Interviewer: We start with the design and how it sits. The target is a DinB family protein from Flavobacteriaceae, or perhaps one domain of it, and the binder is a 66-residue miniprotein. Here are the two chains.
Target: MIIKATCQNLTKLKNQISLLSEDQYVKPMEVLNNSTIGMHVRHVLEFYQCLIASKNSKILNYDLRSRDISIETRIKVCLAQIETILQVVCEEKGDFQITLEADYCESEEKECISLQTTYFRELLYNIEHAVHHMAIIKIGMKALGIEGIDDNFGVAASTIRNQKICAQ
Starting binder: QSFADLFENSRNPVYLLFMFTKLAAALEGDEALPARVEELYRRAKDENDEEARRELVRIHRRYVQQ

This is the structural model for those sequences.
Amino acid sequence: MIIKATCQNLTKLKNQISLLSEDQYVKPMEVLNNSTIGMHVRHVLEFYQCLIASKNSKILNYDLRSRDISIETRIKVCLAQIETILQVVCEEKGDFQITLEADYCESEEKECISLQTTYFRELLYNIEHAVHHMAIIKIGMKALGIEGIDDNFGVAASTIRNQKICAQ
Amino acid sequence: QSFADLFENSRNPVYLLFMFTKLAAALEGDEALPARVEELYRRAKDENDEEARRELVRIHRRYVQQ
Repeated sequence: MIIKATCQNLTKLKNQISLLSEDQYVKPMEVLNNSTIGMHVRHVLEFYQCLIASKNSKILNYDLRSRDISIETRIKVCLAQIETILQVVCEEKGDFQITLEADYCESEEKECISLQTTYFRELLYNIEHAVHHMAIIKIGMKALGIEGIDDNFGVAASTIRNQKICAQ
Repeated sequence: QSFADLFENSRNPVYLLFMFTKLAAALEGDEALPARVEELYRRAKDENDEEARRELVRIHRRYVQQ
């Protein structure tokens, strides 16, 4: 179930980003506090890439993720990276244990937070993280006047279920 | 850190894969480089060819990073 939900969510992202021109993808927008749609997409993808890489190391630290500007500036690089993430997630069927490390002290603290988690728990976190950024992306796409925006893009699965129940 | 840096530091095959697919997309339309990149990836992945790995990192830094 979590693998299917991840793949469905990322497929939505891919399809919606495909509606944009390069200029729209990289445009700083006031409604997004002068960020770009590309910046939000890069953030989502880099979290997934960091999680996928933890399979080998068994250590996950989202603050040590890659920061690759080409994902936020070139749509076809972005789309290729989404496809690669989809391929890896679809091929990895099993859960595994991961040590989550985080540094949320803004000072020169010597210790970081360390928690035990699993790949499936982090996939669930990444679905919510992605939906949050997709909602922001949707605001940017609407401000650009993009046609064909999926109404469910950036909407939590529980919200979609409630809308279907009410419409019945 | 870029994927090239993460790959150089950890030798994690996932970063090699992400470098390859990103580079293949970035070079779409080039006459010769896509085929060369594919061969370098195969050698780096399947044969642990260190020269192929270094060359793939070099191409990635030239055409995708920066």

Designer: Every structure here is modelled, and every gain or loss in binding is a computer's estimate from the predicted interface, not a measurement. In the model, the binder's second helix does most of the work. Its Phe18 packs on the target's Gln49, Thr84 and Ile85, and its backbone hydrogen-bonds to Gln81. Nearby, Thr21 hydrogen-bonds to Gln81 and Thr84, and Lys22 forms a salt bridge with Asp68. Val14 and Tyr15 rest on Ala53, Val14 also reaching Ile52, while Leu17 meets Thr84. Before that helix, Asn12 bonds to the backbone of Ala53; after it, Glu28 pairs with Lys76. On the first helix, Phe3 packs on Gln49 and Ser66. This is the first template.

Interviewer: The first round is p.Phe18Leu/p.Thr21His, one helical turn apart. What happens?

Designer: The pair is predicted to bind far worse, so the template stays. Phe18 fills a spot between Gln49, Thr84 and Ile85, and Thr21 bonds to Gln81 and Thr84. With both changed, the model finds no placement it trusts. Leucine lacks the aromatic ring, which may cost packing, but the round can't separate the two mutations.

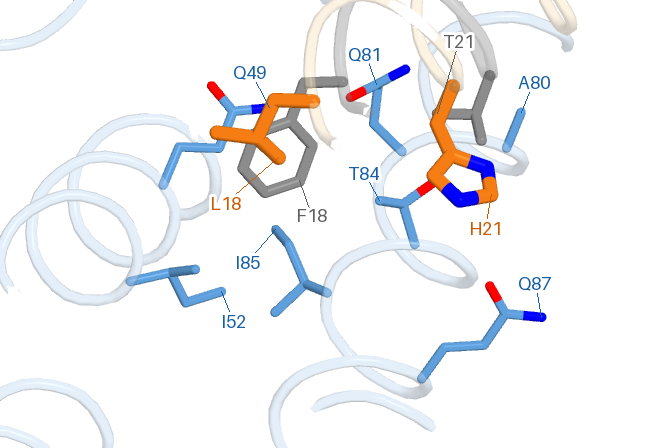
p.Phe18Leu/p.Thr21His, with the old side chains gray, the new ones orange and target residues including Gln49, Gln81, Thr84 and Ile85 blue. Only one of the repeated predictions is pictured each time, with dashes for its possible hydrogen bonds; the description keeps to bonds found in a majority of the models.

Interviewer: Next is p.Phe3Leu/p.Ala26Lys/p.Glu28Asp, on the first helix, the end of the second and the loop after it.

Designer: By the score it is far inferior, and the template is unchanged. Phe3 packs on Gln49 and Ser66, Ala26 offers a backbone bond to Arg74, and Glu28 pairs with Lys76. None of these can be read reliably in the variant. Lys26 brings a positive charge near Arg74, a plausible source of repulsion, though any of the three could be responsible.

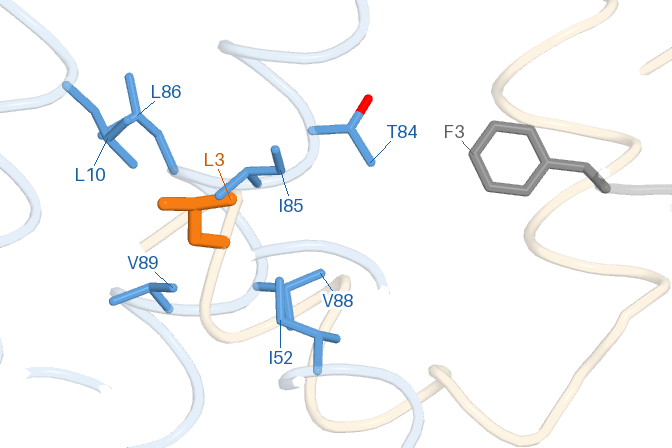
p.Phe3Leu laid onto the earlier pose, with target residues including Ile52, Thr84, Ile85 and Val88.

Interviewer: What about p.Pro13Ile/p.Phe18Tyr, at the start and middle of the second helix?

Designer: Predicted to be strongly damaging; the template holds. Pro13 only grazes Asn56, whereas Phe18 is central. Tyrosine keeps the ring but adds a polar hydroxyl, which may not suit a spot lined partly by Ile85. The modelled complex is too uncertain to show where either new side chain goes.

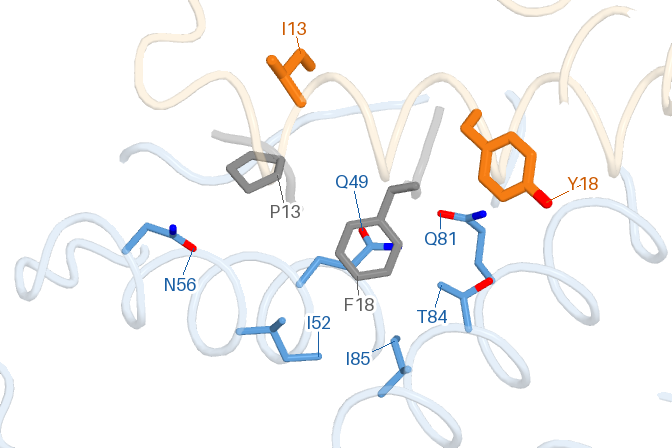
p.Phe18Tyr/p.Pro13Ile laid onto the earlier pose, near the target's Gln49, Asn56, Gln81 and Ile85.

Interviewer: Then three histidines at once: p.Phe3His/p.Phe18His/p.Thr21His.

Designer: Predicted binding is much weaker, so nothing carries forward. Two phenylalanines that pack on Gln49 are replaced, along with the threonine that bonds to Gln81 and Thr84. Histidine is more polar than phenylalanine, so greasy packing is probably lost. The model can't settle on an interface, and the three effects stay tangled.

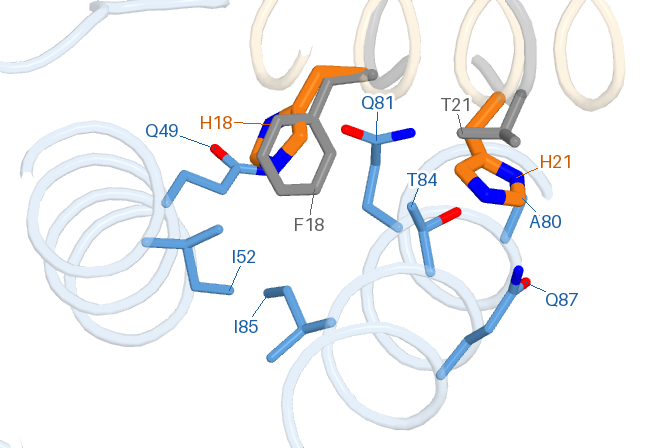
p.Phe18His/p.Thr21His laid onto the earlier pose, with target residues including Gln49, Gln81, Thr84 and Ile85.

Interviewer: p.Tyr15Phe/p.Phe18Tyr removes one hydroxyl and adds another on the same helix. Does it balance out?

Designer: No, it is expected to be a far weaker binder, and the template remains. Tyr15 packs on Ala53, and Phe18 on Gln49, Thr84 and Ile85. No dependable pose comes back for the swap. The added hydroxyl at 18 is again a reasonable suspect, but Tyr15 changes too.

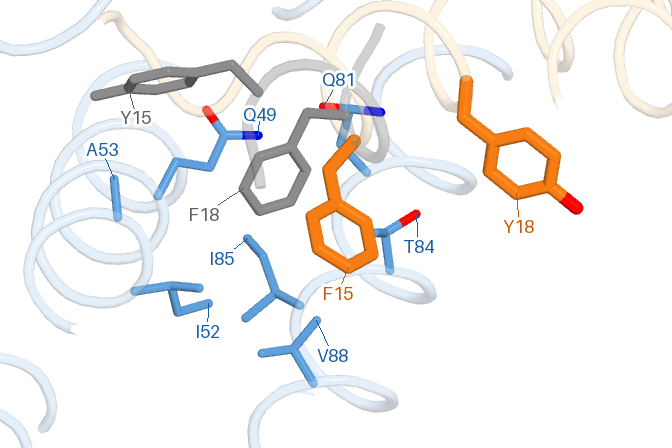
p.Phe18Tyr/p.Tyr15Phe laid onto the earlier pose, around the target's Gln49, Ala53, Thr84 and Ile85.

Interviewer: Now p.Asn12Phe/p.Phe18Tyr, with the first change in the loop before the second helix.

Designer: Far worse, according to the prediction, and the template is kept. Asn12's side chain hydrogen-bonds to the backbone of Ala53 and packs on Asn56. Phenylalanine can't make that side-chain bond, which may matter here. Since position 18 changes as well and the new pose is unreliable, the blame can't be assigned.

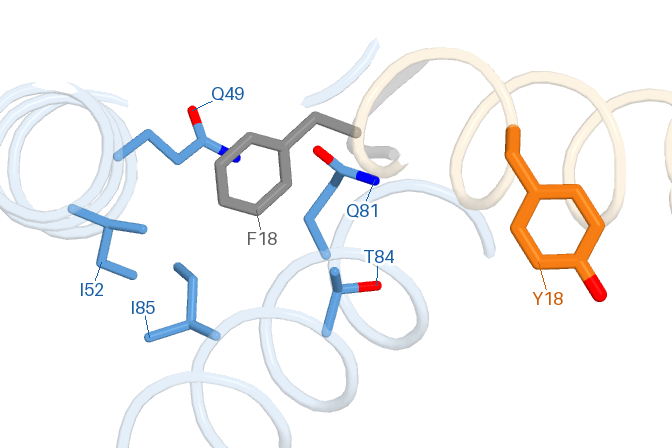
p.Phe18Tyr laid onto the earlier pose, with the target's Gln49, Ile52, Gln81, Thr84 and Ile85.

Interviewer: The next round is p.Val14Met/p.Ala25Leu, two larger greasy side chains on the second helix.

Designer: It is predicted to bind worse, though not disastrously, and the template stands. This time the contacts are readable. Met14 keeps Ile52 and Ala53 and adds Val88, while Leu25 packs on Lys76 and Val77, which Ala25 only brushed. In exchange, Thr21 stops packing on Thr84, and Ala26 loses its backbone bond to Arg74. The extra bulk may shift the helix slightly, so new contacts come at the cost of old ones.

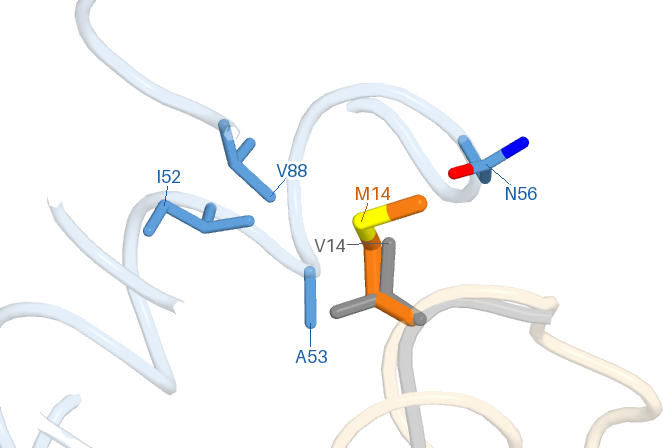
p.Val14Met beside the target's Ile52, Ala53, Asn56 and Val88.

Interviewer: How does p.Tyr15Trp/p.Phe18Met do?

Designer: Much worse by the score, leaving the template alone. Tyr15 sits against Ala53 and Phe18 against Gln49, Thr84 and Ile85. Methionine is greasy but has no ring, so it may fill Phe18's place poorly. The larger Trp15 could also contribute, and the model offers no firm contacts to decide between them.

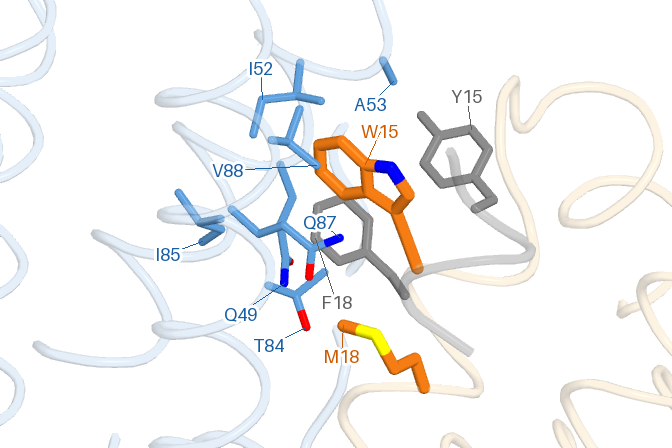
p.Phe18Met/p.Tyr15Trp laid onto the earlier pose, with target residues including Gln49, Ala53, Thr84 and Ile85.

Interviewer: And p.Leu17Asn/p.Lys22Arg, both on the second helix?

Designer: This one is predicted to be severely damaging, and we keep the template. Leu17 packs on Thr84; Lys22 packs on Val77 and pairs with Asp68. Arginine keeps the positive charge, so the polar asparagine in place of leucine looks the likelier problem. That is only an inference, because the variant's interface isn't resolved with any confidence.

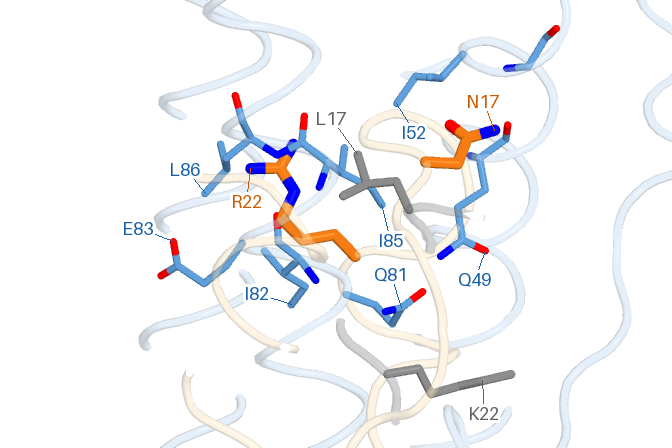
p.Lys22Arg/p.Leu17Asn laid onto the earlier pose, with target residues including Gln49, Ala53, Gln81 and Ile85.

Interviewer: Next comes p.Leu17Met/p.Phe18Trp/p.Ala25Val, which keeps all three positions greasy.

Designer: It is expected to be a far weaker binder all the same, so the template doesn't move. Leu17 meets Thr84, Phe18 packs on Gln49, Thr84 and Ile85, and Ala25 lightly touches Lys76, Val77 and Ala80. Tryptophan is bigger than phenylalanine and may not fit the same space. The three changes can't be told apart, and the predicted docking is unclear.

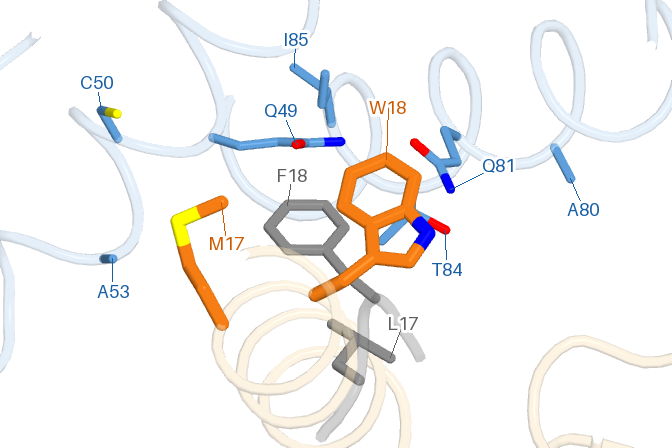
p.Phe18Trp/p.Leu17Met, with target residues including Gln49, Ala53, Gln81, Thr84 and Ile85.

Interviewer: p.Asn12Thr/p.Phe18Tyr puts a smaller polar residue at position 12. Is that gentler?

Designer: Not in the prediction, which is again far worse; the template stays put. Asn12 bonds to Ala53's backbone and packs on Asn56, and threonine, though polar, is smaller and may not reach as well. Tyr18 is present too, so this says little about Asn12 alone. No trustworthy contacts emerge.

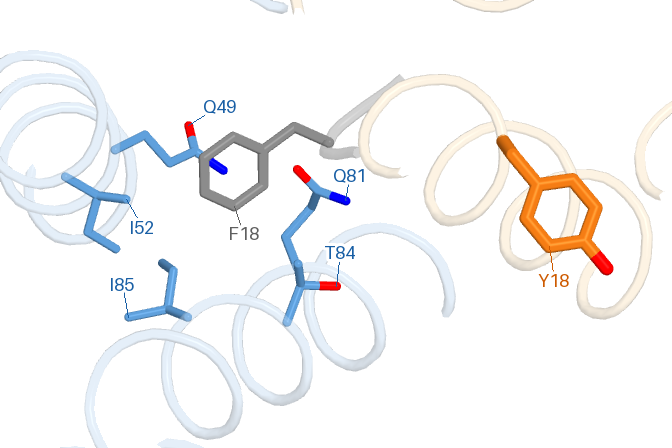
p.Phe18Tyr laid onto the earlier pose, beside the target's Gln49, Ile52, Gln81, Thr84 and Ile85.

Interviewer: Then p.Phe18His/p.Thr21Leu/p.Glu28Gln.

Designer: Predicted binding drops sharply, and the template is retained. Leucine can't hydrogen-bond through its side chain as Thr21 does with Gln81 and Thr84, and neutral Gln28 can't keep the salt bridge to Lys76. Those losses, with the polar His18, may add up, but their shares are unknown and the modelled pose is unconvincing.

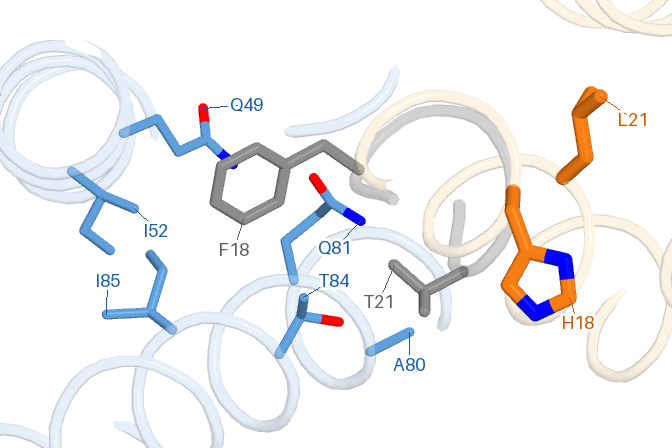
p.Phe18His/p.Thr21Leu laid onto the earlier pose, with the target's Gln49, Gln81, Thr84 and Ile85 among those drawn.

Interviewer: What does p.Val14Thr/p.Phe18Trp/p.Lys22Arg do?

Designer: It is far inferior by the score, and the template is unaltered. Val14 packs on Ile52 and Ala53, Phe18 on its usual three partners, and Lys22 pairs with Asp68. Trp18's added bulk is one possible cause. With three mutations together and no settled interface, Thr14 and Arg22 can't be judged.

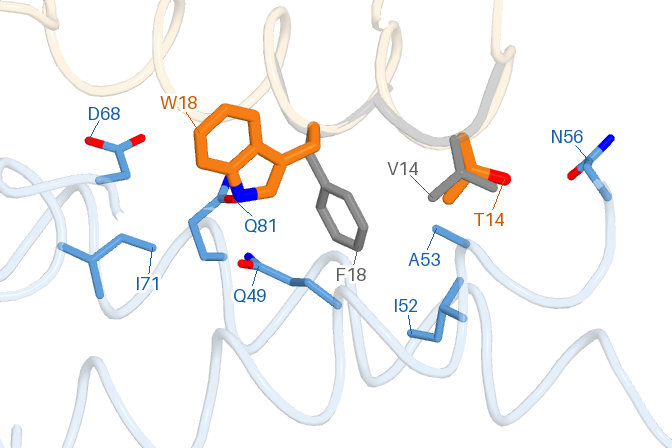
p.Phe18Trp/p.Val14Thr laid onto the earlier pose, with target residues including Gln49, Ile52, Ala53 and Asp68.

Interviewer: Now p.Thr21Ser/p.Lys22Ala/p.Glu28Asp, which shortens three side chains.

Designer: This is predicted to bind better, and it becomes the new template. Ser21 keeps the bonds to Gln81 and Thr84 and adds one to the backbone of Ala80. Asp28 still pairs with Lys76. Ala22 gives up the salt bridge to Asp68, yet Phe3 now packs on Asp68 and Ile71, and Ala25 on Val77. Ala26's backbone bond to Arg74 is lost. Smaller side chains may let the surfaces settle closer, but the gain belongs to the trio, not to any one change.

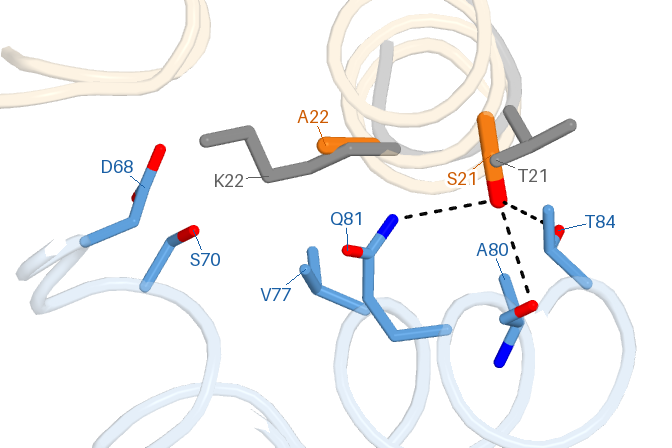
p.Thr21Ser/p.Lys22Ala near the target's Asp68, Val77, Ala80, Gln81 and Thr84.

Interviewer: On that new template, p.Phe3Ser/p.Pro13Asn.

Designer: Predicted to be heavily damaging, so the template with Ser21, Ala22 and Asp28 remains. Phe3 now packs on Gln49, Ser66, Asp68, Ile71 and Gln81, and Pro13 on Asn56. Serine is far too small to cover that area, which probably hurts. Asn13 may add to it, and the variant has no dependable pose.

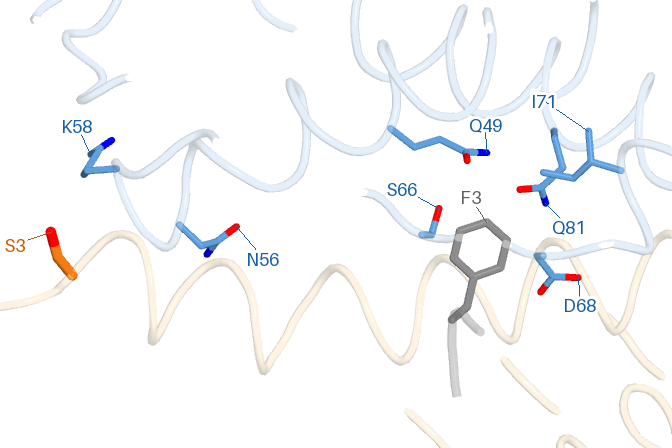
p.Phe3Ser laid onto the earlier pose, with target residues including Gln49, Ser66, Asp68 and Ile71.

Interviewer: The next round is p.Val14Thr/p.His60Tyr, the second change on the fourth helix.

Designer: The pair is predicted to be advantageous, and both mutations join the template. Thr14 keeps Val14's packing on Ile52 and Ala53. At position 60, histidine merely grazed Asp68, while tyrosine hydrogen-bonds to it. That new bond is the clearest visible gain, though the two mutations aren't tested apart.

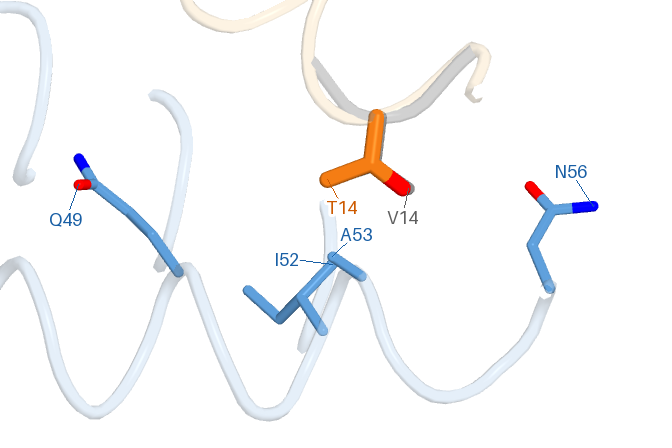
p.Val14Thr beside the target's Gln49, Ile52, Ala53 and Asn56.

Interviewer: p.Ser2Arg/p.Ser21Asp/p.Tyr60His returns position 60 to histidine and changes two serines.

Designer: Predicted binding is far weaker, and the template keeps Ser2, Ser21 and Tyr60. Ser2 lightly touches Arg67 and Asp68; Ser21 bonds to Gln81, Thr84 and Ala80's backbone; Tyr60 bonds to Asp68. Asp21 puts a negative charge where a small neutral hydroxyl serves well, a likely but unproven cause. The new contacts can't be read with confidence.

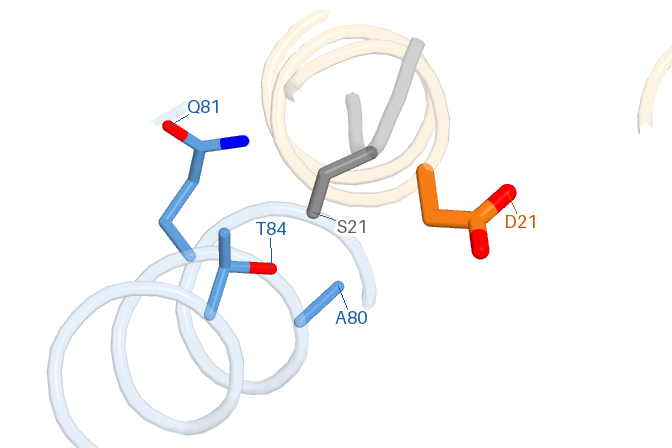
p.Ser21Asp laid onto the earlier pose, with the target's Ala80, Gln81 and Thr84.

Interviewer: And p.Leu6Gln/p.Leu33Gln, on the first and third helices?

Designer: It is predicted to be tolerated, with binding about the same, so the template isn't replaced. Leu6 packs on Ser66; Gln6 instead hydrogen-bonds to the backbone of the target's Leu64. Pro13 loses its packing on Asn56. Position 33 has no steady target contact either way. The gained bond and lost packing may roughly cancel.

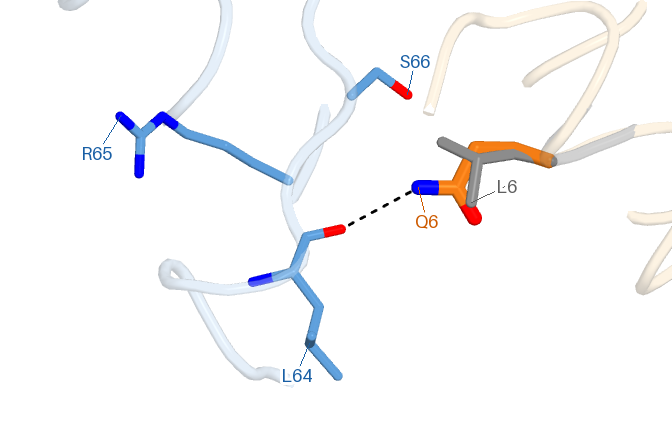
p.Leu6Gln near the target's Leu64, Arg65 and Ser66.

Interviewer: So which design comes out on top?

Designer: The template from the p.Val14Thr/p.His60Tyr round. It differs from the start by p.Val14Thr/p.Thr21Ser/p.Lys22Ala/p.Glu28Asp/p.His60Tyr and is predicted to bind far better, with a confident modelled interface.
Best design: QSFADLFENSRNPTYLLFMFSALAAALDGDEALPARVEELYRRAKDENDEEARRELVRIYRRYVQQ

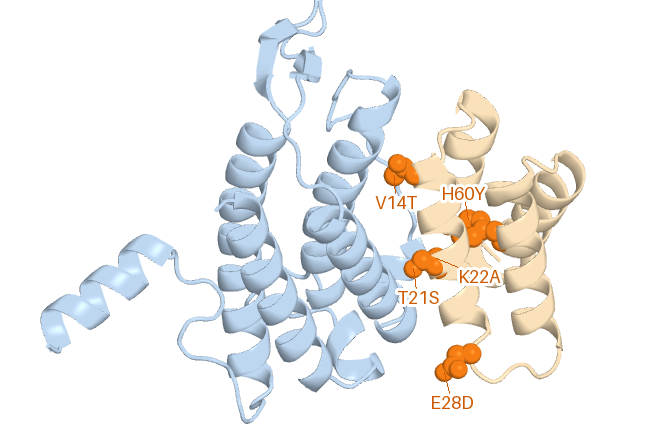
The whole final complex, with the target pale blue, the binder pale orange and the side chains changed from the start as orange spheres.

Interviewer: What does this target want from a binder?

Designer: The predictions favor phenylalanine at position 18, against Gln49, Ile52, Thr84 and Ile85. Leucine, methionine, tyrosine, histidine and tryptophan all appear in far weaker rounds, though always with other mutations. Phenylalanine is also favored at 3, where leucine, histidine and serine fare badly in company.

At 21, the predictions favor a small hydroxyl side chain that can bond to Gln81 and Thr84. Serine appears in the improved trio; histidine, leucine and aspartate appear only in losing combinations. Position 22 accepts alanine in that trio, so the salt bridge to Asp68 looks dispensable there. An acid at 28 keeps the pairing with Lys76, and tyrosine at 60 offers a bond to Asp68.

Position 14 takes threonine in the best design, while methionine comes with a loss despite its extra contact. Keeping Asn12, Pro13, Tyr15 and Leu17 is the cautious choice, since no round that changes them improves the prediction, but none tests them alone. Position 6 seems more forgiving. Overall, the predictions advise against trading the aromatic anchors for polar or ill-fitting side chains, or adding bulk along the second helix just to gain a contact.